# Substitutions in a minibinder against a Trm112 family protein

The target is a Trm112 family protein from unclassified Nitrososphaerota.

Target sequence: MNKKMIEILACPIDKHFPLELFELVSKGEVVSEGIIFCTKCSRFYPIIDEIPDMLPDELRDKNQHIEFLKKYKDDLPSKIVNEGLPWHL

Starting binder: QSVAEQMLDMLEIIGERPEVSEEEYQELKAAYDAVKNDLANDPKALKVAYWMEAVIIFLELNQ

Predicted structure:
Amino acid sequence: MNKKMIEILACPIDKHFPLELFELVSKGEVVSEGIIFCTKCSRFYPIIDEIPDMLPDELRDKNQHIEFLKKYKDDLPSKIVNEGLPWHL
Amino acid sequence: QSVAEQMLDMLEIIGERPEVSEEEYQELKAAYDAVKNDLANDPKALKVAYWMEAVIIFLELNQ
């Protein structure tokens, strides 16, 4: 995902904007791994292989996203790792 | 080229310059509407569709 995309994303759950972007792995302007975060509902949306996962909670891969949080727990704030939705560590 | 690949190409172009024209918005909306009622069993295509939905929500709130 180009990092400038954050400027035109709304939370798919509560329509809140702006969203926060946390870049974990980037190559130039392209974020290959990161987090999009809604400060209103505390949902996080991981970016994996340059594609944000903005699926509804019931369609998301819980195990993949928990492992993603474990991988980056020291690089992400507590509001995501320990308190984020739909799940956290 | 699939509809999902077309949507990804549109999102990549828009991501480089996040100023969306009316013509670009109509193209986004048409591509999204074409797939929303026939969600593929392709996990990547599904993620691209919901990513585009988040863009469409933003654009409709800011028009």
């Amino acid at each position: 995902m180009n990092k400038k995309m954050i400027e035109i994303l709304a939370c798919p759950i509560d329509k809140h904007f702006p969203l926060e972007l946390f870049e974990l792995v980037s190559k130039g302007e392209v974020v290959s791994e990161g987090i999009i975060f809604c400060t209103k509902c505390s949902r996080f949306y991981p970016i994996i292989d340059e594609i944000p996962d903005m699926l509804p909670d019931e369609l998301r891969d819980k195990n993949q996203h928990i492992e993603f949080l474990k991988k980056y727990k020291d690089d992400l704030p507590s509001k995501i790792v320990n308190e984020g939705l739909p799940w956290h560590l | 080229q699939s509809v999902a690949e077309q949507m990804l190409d549109m999102l990549e172009i828009i991501g480089e310059r996040p100023e969306v024209s009316e013509e670009e918005y109509q193209e986004l909306k048409a591509a999204y509407d074409a797939v929303k009622n026939d969600l593929a069993n392709d996990p990547k295509a599904l993620k691209v569709a919901y990513w585009m939905e988040a863009v469409i929500i933003f654009l409709e709130l800011n028009q």

Every structure and outcome here is a computed prediction, with no binding measurement behind it.

## Phenylalanine in place of Glu24, serine in place of Asn41, isoleucine in place of Pro43

Q: None of these binder residues steadily touches the target. Does replacing them matter?

A: The set is predicted to be helpful, and this candidate becomes the reference, the design to build on and beat. Phe24 meets target Lys4, Met5 and Ile8, and Ile43 meets target Leu55. Added nonpolar contact may explain the gain, though no single substitution can be credited.

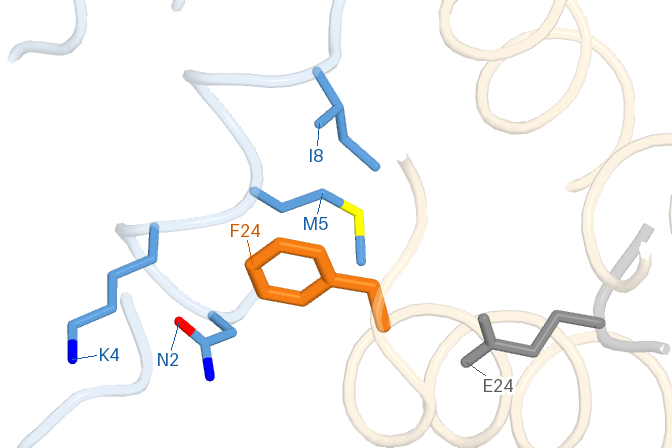
Phenylalanine (orange) in place of Glu24 (gray, overlaid on the new pose), with target Asn2, Lys4, Met5 and Ile8 (blue). Each close-up shows one of several predicted models, with close polar atoms joined by dashes; the description keeps to bonds found in a majority of the models.

## Isoleucine in place of Phe58

Q: Phe58 rests against target Ile8, Leu9 and Phe17. Can isoleucine stand in?

A: The substitution is predicted to be harmful, so the reference stays. Ile58 keeps those partners and adds target Ala10, but a broad, flat ring probably fits this hydrophobic patch better.

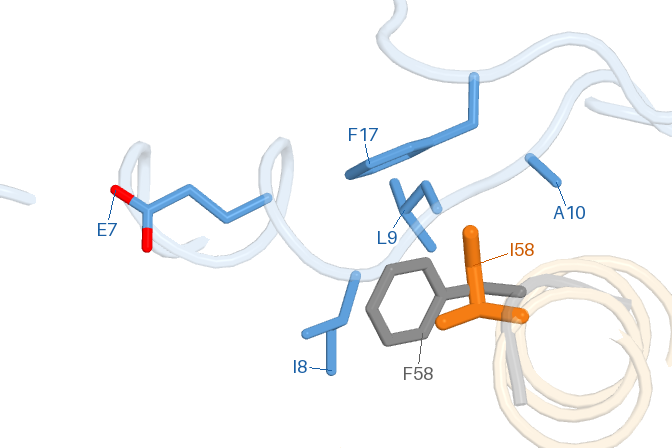
Isoleucine in place of Phe58, with target Ile8, Leu9, Ala10 and Phe17.

## Aspartate in place of Glu23, phenylalanine in place of Tyr50 and Val55

Q: Glu23 hydrogen-bonds to target Asn2, Tyr50 covers target Met54, Leu55 and Pro56, and Val55 touches target Ile8. How does this candidate fare?

A: It is predicted to be very harmful and is dropped. The shorter Asp23 loses its bond, and Phe50 keeps the same partners. Phe55 adds target Met5 and Leu9, possibly crowding the interface.

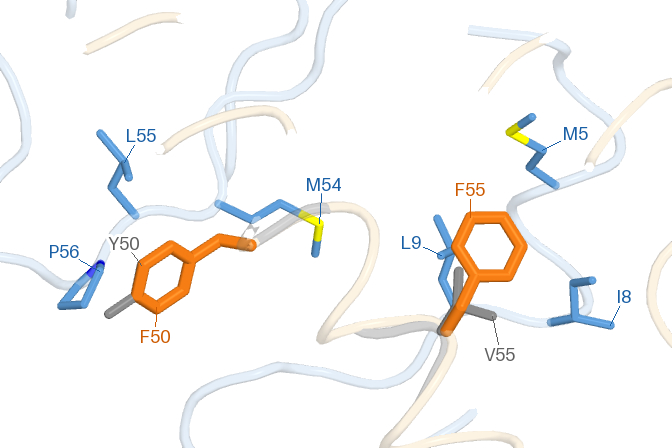
Phenylalanine in place of Tyr50 and Val55, with target Ile8, Leu55 and Pro56.

## Aspartate in place of Glu23, tyrosine in place of Glu27, isoleucine in place of Val55, valine in place of Leu61

Q: Both glutamates hydrogen-bond to target Asn2, Val55 touches target Ile8, and Leu61 grazes target Ala10, Lys15 and Phe17. What happens when all four change?

A: The combination is predicted to be harmless, but no better, so the reference stands. Both bonds disappear, while Ile55 adds target Leu9 and Val61 settles against target Lys15 and Phe17. Losses and gains may cancel.

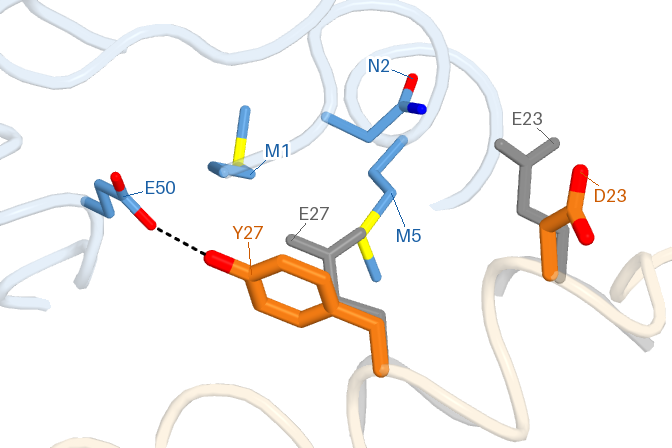
Tyrosine in place of Glu27 and aspartate in place of Glu23, with target Asn2 and Glu50.

## Alanine in place of Lys44, valine in place of Tyr50, leucine in place of Ala54

Q: Lys44 brushes target Ile51, Tyr50 spans target Met54 to Pro56, and Ala54 shares a backbone hydrogen bond with target Ala10. What does redistributing their bulk do?

A: Predicted to be very harmful, the set is discarded. Val50 misses target Pro56. Leu54 reaches target Pro12 but loses the bond, perhaps because its size holds the backbones apart.

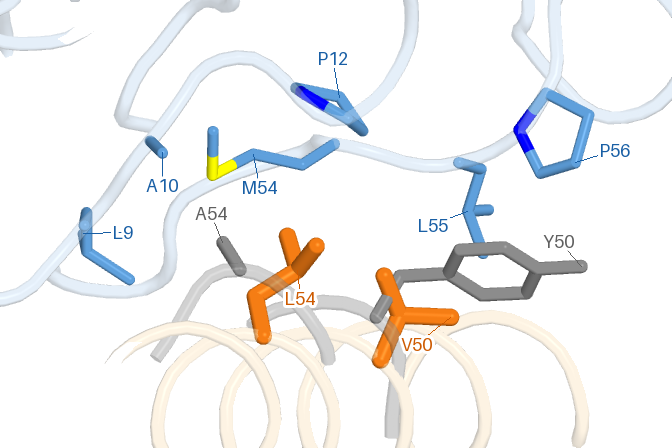
Leucine in place of Ala54 and valine in place of Tyr50, with target Ala10, Pro12 and Pro56.

## Tryptophan in place of Lys47, tyrosine in place of Val55 and Phe58

Q: Lys47 forms a salt bridge with target Asp53, while Val55 and Phe58 share target Ile8. How do larger side chains fare?

A: They are predicted to be very harmful and are not kept. Trp47 touches more of the target but cannot form the bridge, and the tyrosines gain no partners. Lost charge pairing or buried hydroxyls could be responsible.

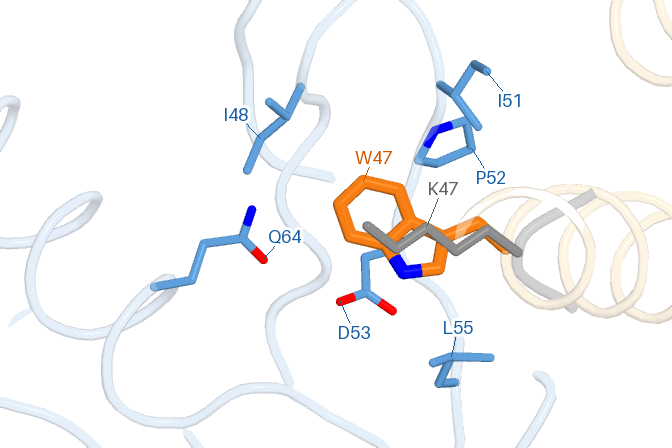
Tryptophan in place of Lys47, with target Ile51, Asp53 and Leu55.

## Glutamine in place of Phe24

Q: Phe24 lies against target Lys4, Met5 and Ile8. What does a polar side chain do here?

A: Glutamine is predicted to be helpful and enters the reference. It still touches target Ile8 and now hydrogen-bonds to the backbone of target Lys4. A slim amide seems to suit this site better than a purely nonpolar ring.

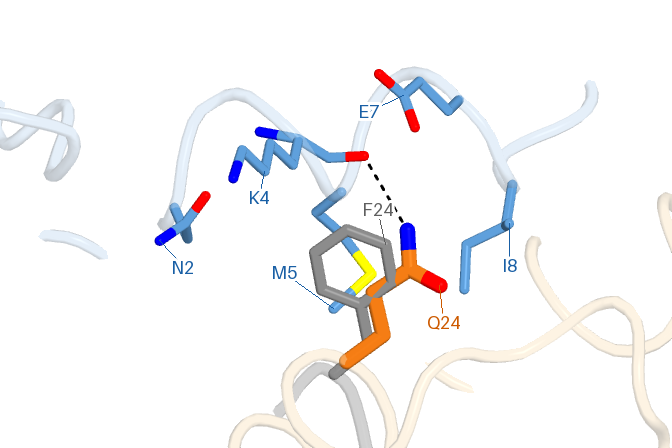
Glutamine in place of Phe24, with target Lys4, Met5 and Ile8.

## Histidine in place of Glu27, isoleucine in place of Tyr50 and Phe58

Q: Glu27 contacts target Met1, Asn2 and Met5, Tyr50 covers target Leu55 and Pro56, and Phe58 occupies its hydrophobic patch. What follows from replacing them?

A: The result is predicted to be very harmful, leaving the reference unchanged. His27 preserves its contacts, but Ile50 touches only target Met54. That shift may compound the cost already seen with Ile58.

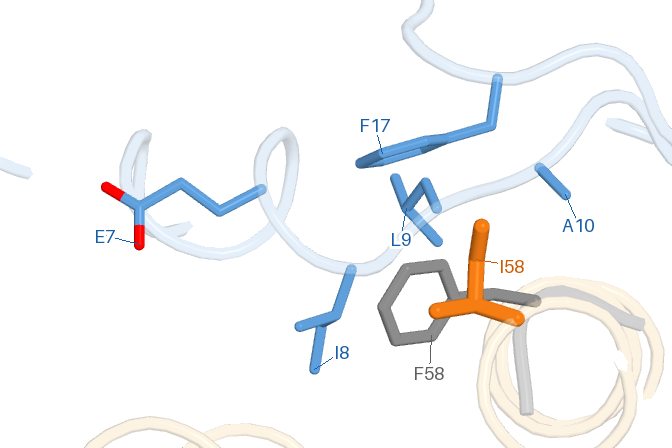
Isoleucine in place of Phe58, with target Ile8, Leu9 and Phe17.

## Asparagine in place of Glu27, valine in place of Leu28, alanine in place of Leu61

Q: Glu27 and Leu28 share target Met5, and Leu61 leans on target Lys15. What does shortening all three do?

A: The trimming is predicted to be harmful and is set aside. Asn27 and Val28 keep their partners, while Ala61 leaves target Lys15 and only grazes target Phe17. Looser packing is a plausible cause.

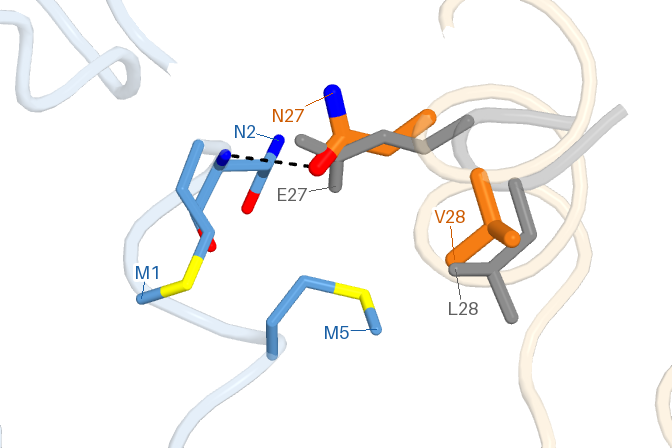
Asparagine in place of Glu27 and valine in place of Leu28, with target Met1, Asn2 and Met5.

## Lysine in place of Glu23, phenylalanine in place of Tyr50 and Leu61, leucine in place of Ile57

Q: Glu23 bonds to target Asn2 but sits near the like-charged target Glu29. Tyr50 covers target Leu55 and Pro56, Ile57 meets target Ala10, Pro12 and Lys15, and Leu61 shares that lysine. How does this candidate compare?

A: It is predicted to be very harmful, and the reference holds. Lys23 trades the hydrogen bond for a salt bridge with target Glu29, Leu57 loses target Ala10, and both phenylalanines keep the old partners. These contacts do not readily explain so large a drop.

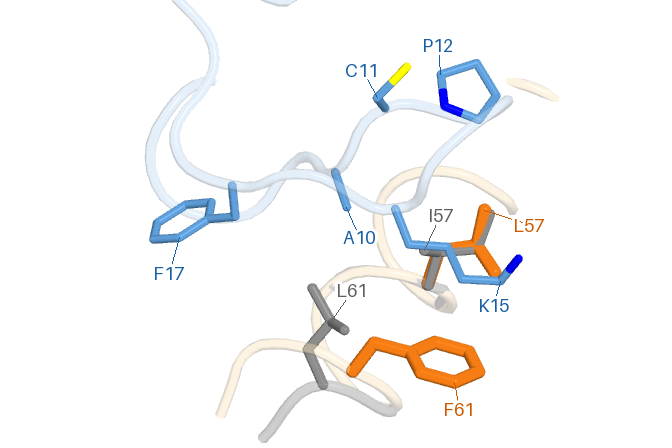
Leucine in place of Ile57 and phenylalanine in place of Leu61, with target Ala10, Pro12 and Lys15.

## Methionine in place of Gln24, proline in place of Leu46 and Lys47, isoleucine in place of Phe58

Q: Gln24 bonds to target Lys4, Leu46 skims target Leu55, Lys47 pairs with target Asp53, and Phe58 meets target Phe17. What is the combined effect?

A: The substitutions are predicted to be very harmful and go no further. The hydrogen bond and salt bridge both vanish, and adjacent prolines probably distort the binder's third helix.

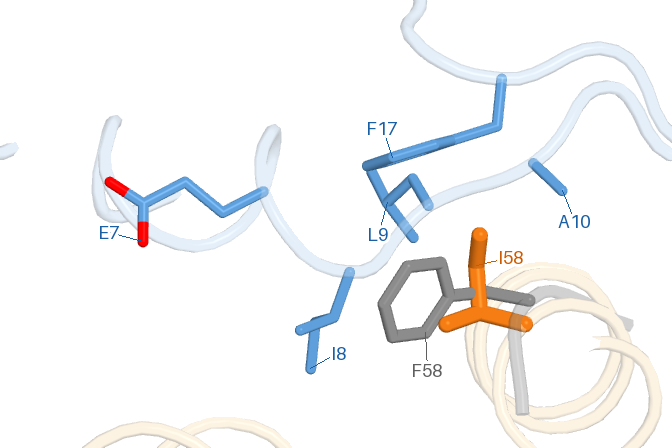
Isoleucine in place of Phe58, with target Ile8, Ala10 and Phe17.

## Proline in place of Leu39

Q: Leu39 sits in a binder loop without lasting target contact. Does proline make a difference?

A: It is predicted to be harmless, and the reference stays. Pro39 also makes no steady contact, and the loop presumably accommodates its rigid backbone.

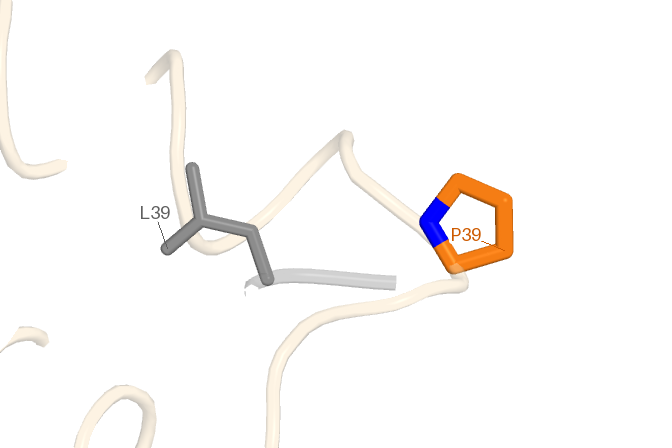
Proline in place of Leu39, with the old binder overlaid on the new pose and no target residue nearby.

## Leucine in place of Tyr50, isoleucine in place of Ala54, tryptophan in place of Val55

Q: Tyr50 covers target Leu55 and Pro56, Ala54 bonds to target Ala10, and Val55 touches target Ile8. How does this reshaped helix face fare?

A: The reshaping is predicted to be very harmful and is rejected. No reliable bound arrangement emerges, so crowding at binder positions 54 and 55 is only a guess.

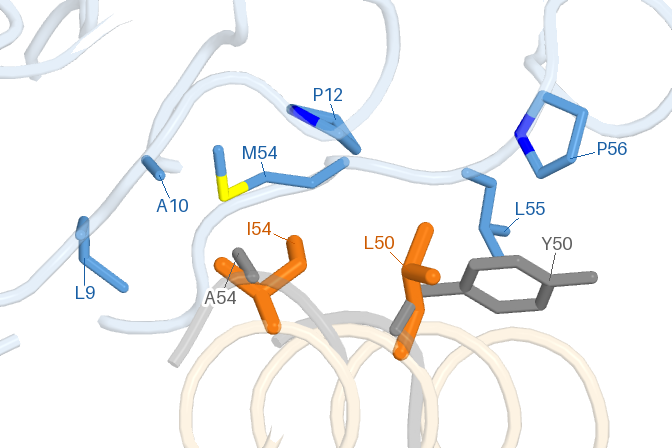
Isoleucine in place of Ala54 and leucine in place of Tyr50, with target Ala10, Met54 and Leu55.

## Arginine in place of Glu19, tyrosine in place of Gln24, valine in place of Ile57

Q: Glu19 grazes target Ile8 from a loop, Gln24 bonds to target Lys4, and Ile57 meets target Ala10, Pro12 and Lys15. What comes of these substitutions?

A: Together they are predicted to be very harmful, and none is kept. Tyr24 retains the bond and adds another to target Glu7. Val57 loses target Pro12, however, and binder Glu23 releases target Asn2, which may contribute.

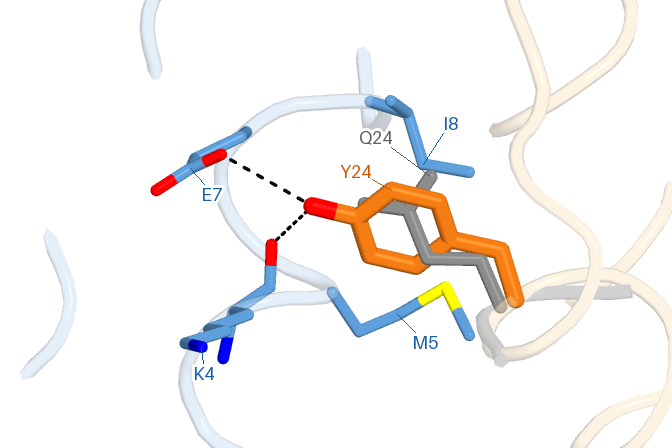
Tyrosine in place of Gln24, with target Lys4, Glu7 and Ile8.

## Glutamate in place of Leu61

Q: Leu61 leans on target Lys15. What does a negative charge do here?

A: Glutamate is predicted to be harmless, without displacing the reference. It forms a salt bridge with that lysine, while binder Glu23 loses its bond to target Asn2. The cost of shedding water may also offset the bridge.

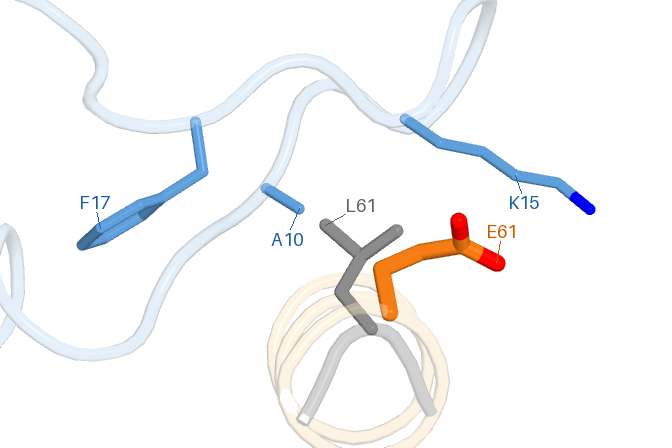
Glutamate in place of Leu61, with target Ala10, Lys15 and Phe17.

## Glutamine in place of Leu8, glutamate in place of Asp9, leucine in place of Asp38, proline in place of Leu39

Q: These residues, in the binder's first helix and a loop, have no stable target partners. Does changing them register?

A: The set is predicted to be helpful, giving a new reference. None of the new residues steadily touches the target either, so contacts do not explain the gain. An effect on the binder's own fold is possible.

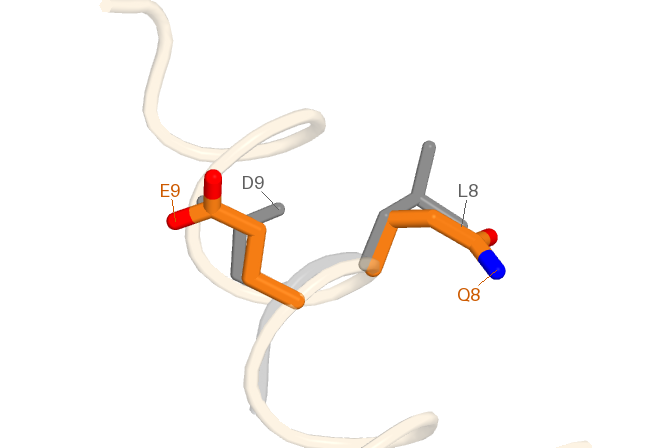
Glutamine in place of Leu8 and glutamate in place of Asp9, with no target residue nearby.

## Arginine in place of Glu27, phenylalanine in place of Leu28, tryptophan in place of Tyr50, threonine in place of Ile57

Q: Glu27 bonds to target Asn2, Leu28 touches target Met5, Tyr50 covers target Leu55 and Pro56, and Ile57 reaches target Pro12. Where does this candidate land?

A: Predicted to be very harmful, it is dropped. Trp50 keeps its partners, but the other three lose the contacts just named, probably loosening the hold of two helices.

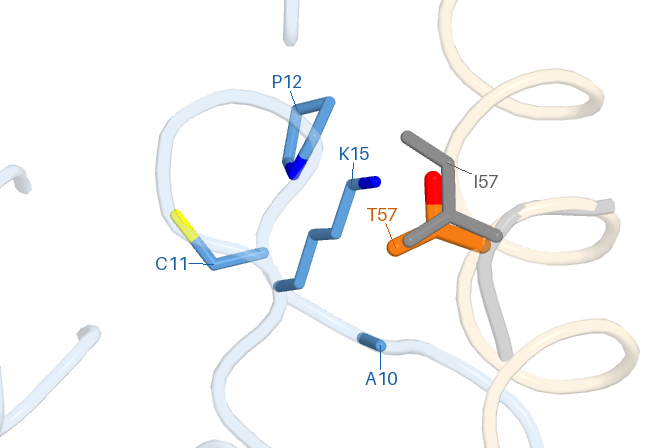
Threonine in place of Ile57, with target Ala10, Pro12 and Lys15.

## Histidine in place of Gln24, isoleucine in place of Leu46, valine in place of Lys47, leucine in place of Ala54

Q: Gln24 and Ala54 bond to the target backbone, Leu46 skims target Leu55, and Lys47 pairs with target Asp53. How do their replacements perform?

A: They are predicted to be very harmful, so the reference remains. His24 adds a bond to target Glu7, but Val47 loses the salt bridge and Leu54 again loses the backbone bond. Those losses likely dominate.

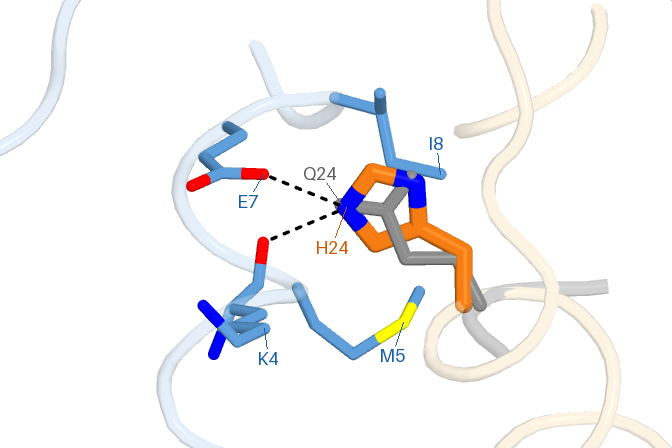
Histidine in place of Gln24, with target Lys4, Glu7 and Ile8.

## The final design and what the predictions favor

The best design carries Gln8, Glu9, Gln24, Leu38, Pro39, Ser41 and Ile43. It is predicted to be far better than the start, with a confidently modelled interface.

Final binder: QSVAEQMQEMLEIIGERPEVSEEQYQELKAAYDAVKNLPASDIKALKVAYWMEAVIIFLELNQ

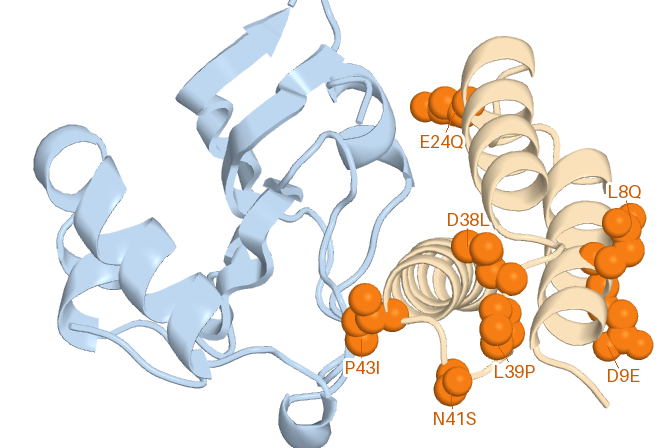
The final complex, with the target pale blue, the binder pale orange and side chains changed from the start as orange spheres.

On the binder's second helix, the predictions favor glutamine over phenylalanine at 24, bonding to the backbone of target Lys4. Glu23, Glu27 and Leu28 hold the target's N-terminal end, although both glutamates can be replaced in one combination.

On the third helix, they favor phenylalanine over isoleucine at 58, against target Ile8, Leu9 and Phe17. Grouped substitutions suggest, less firmly, a positive charge at 47 for target Asp53, tyrosine at 50 over target Leu55 and Pro56, a small residue at 54 beside target Ala10, and isoleucine at 57 reaching target Ala10 and Pro12. Binder Trp51 contacts target Met1, Met5 and Pro52 but is never varied.

Candidates with bulk at binder position 54, aromatic rings at 55 or prolines at 46 and 47 are all predicted to fare much worse, so those choices are best avoided. Extra contacts alone do not ensure a predicted gain.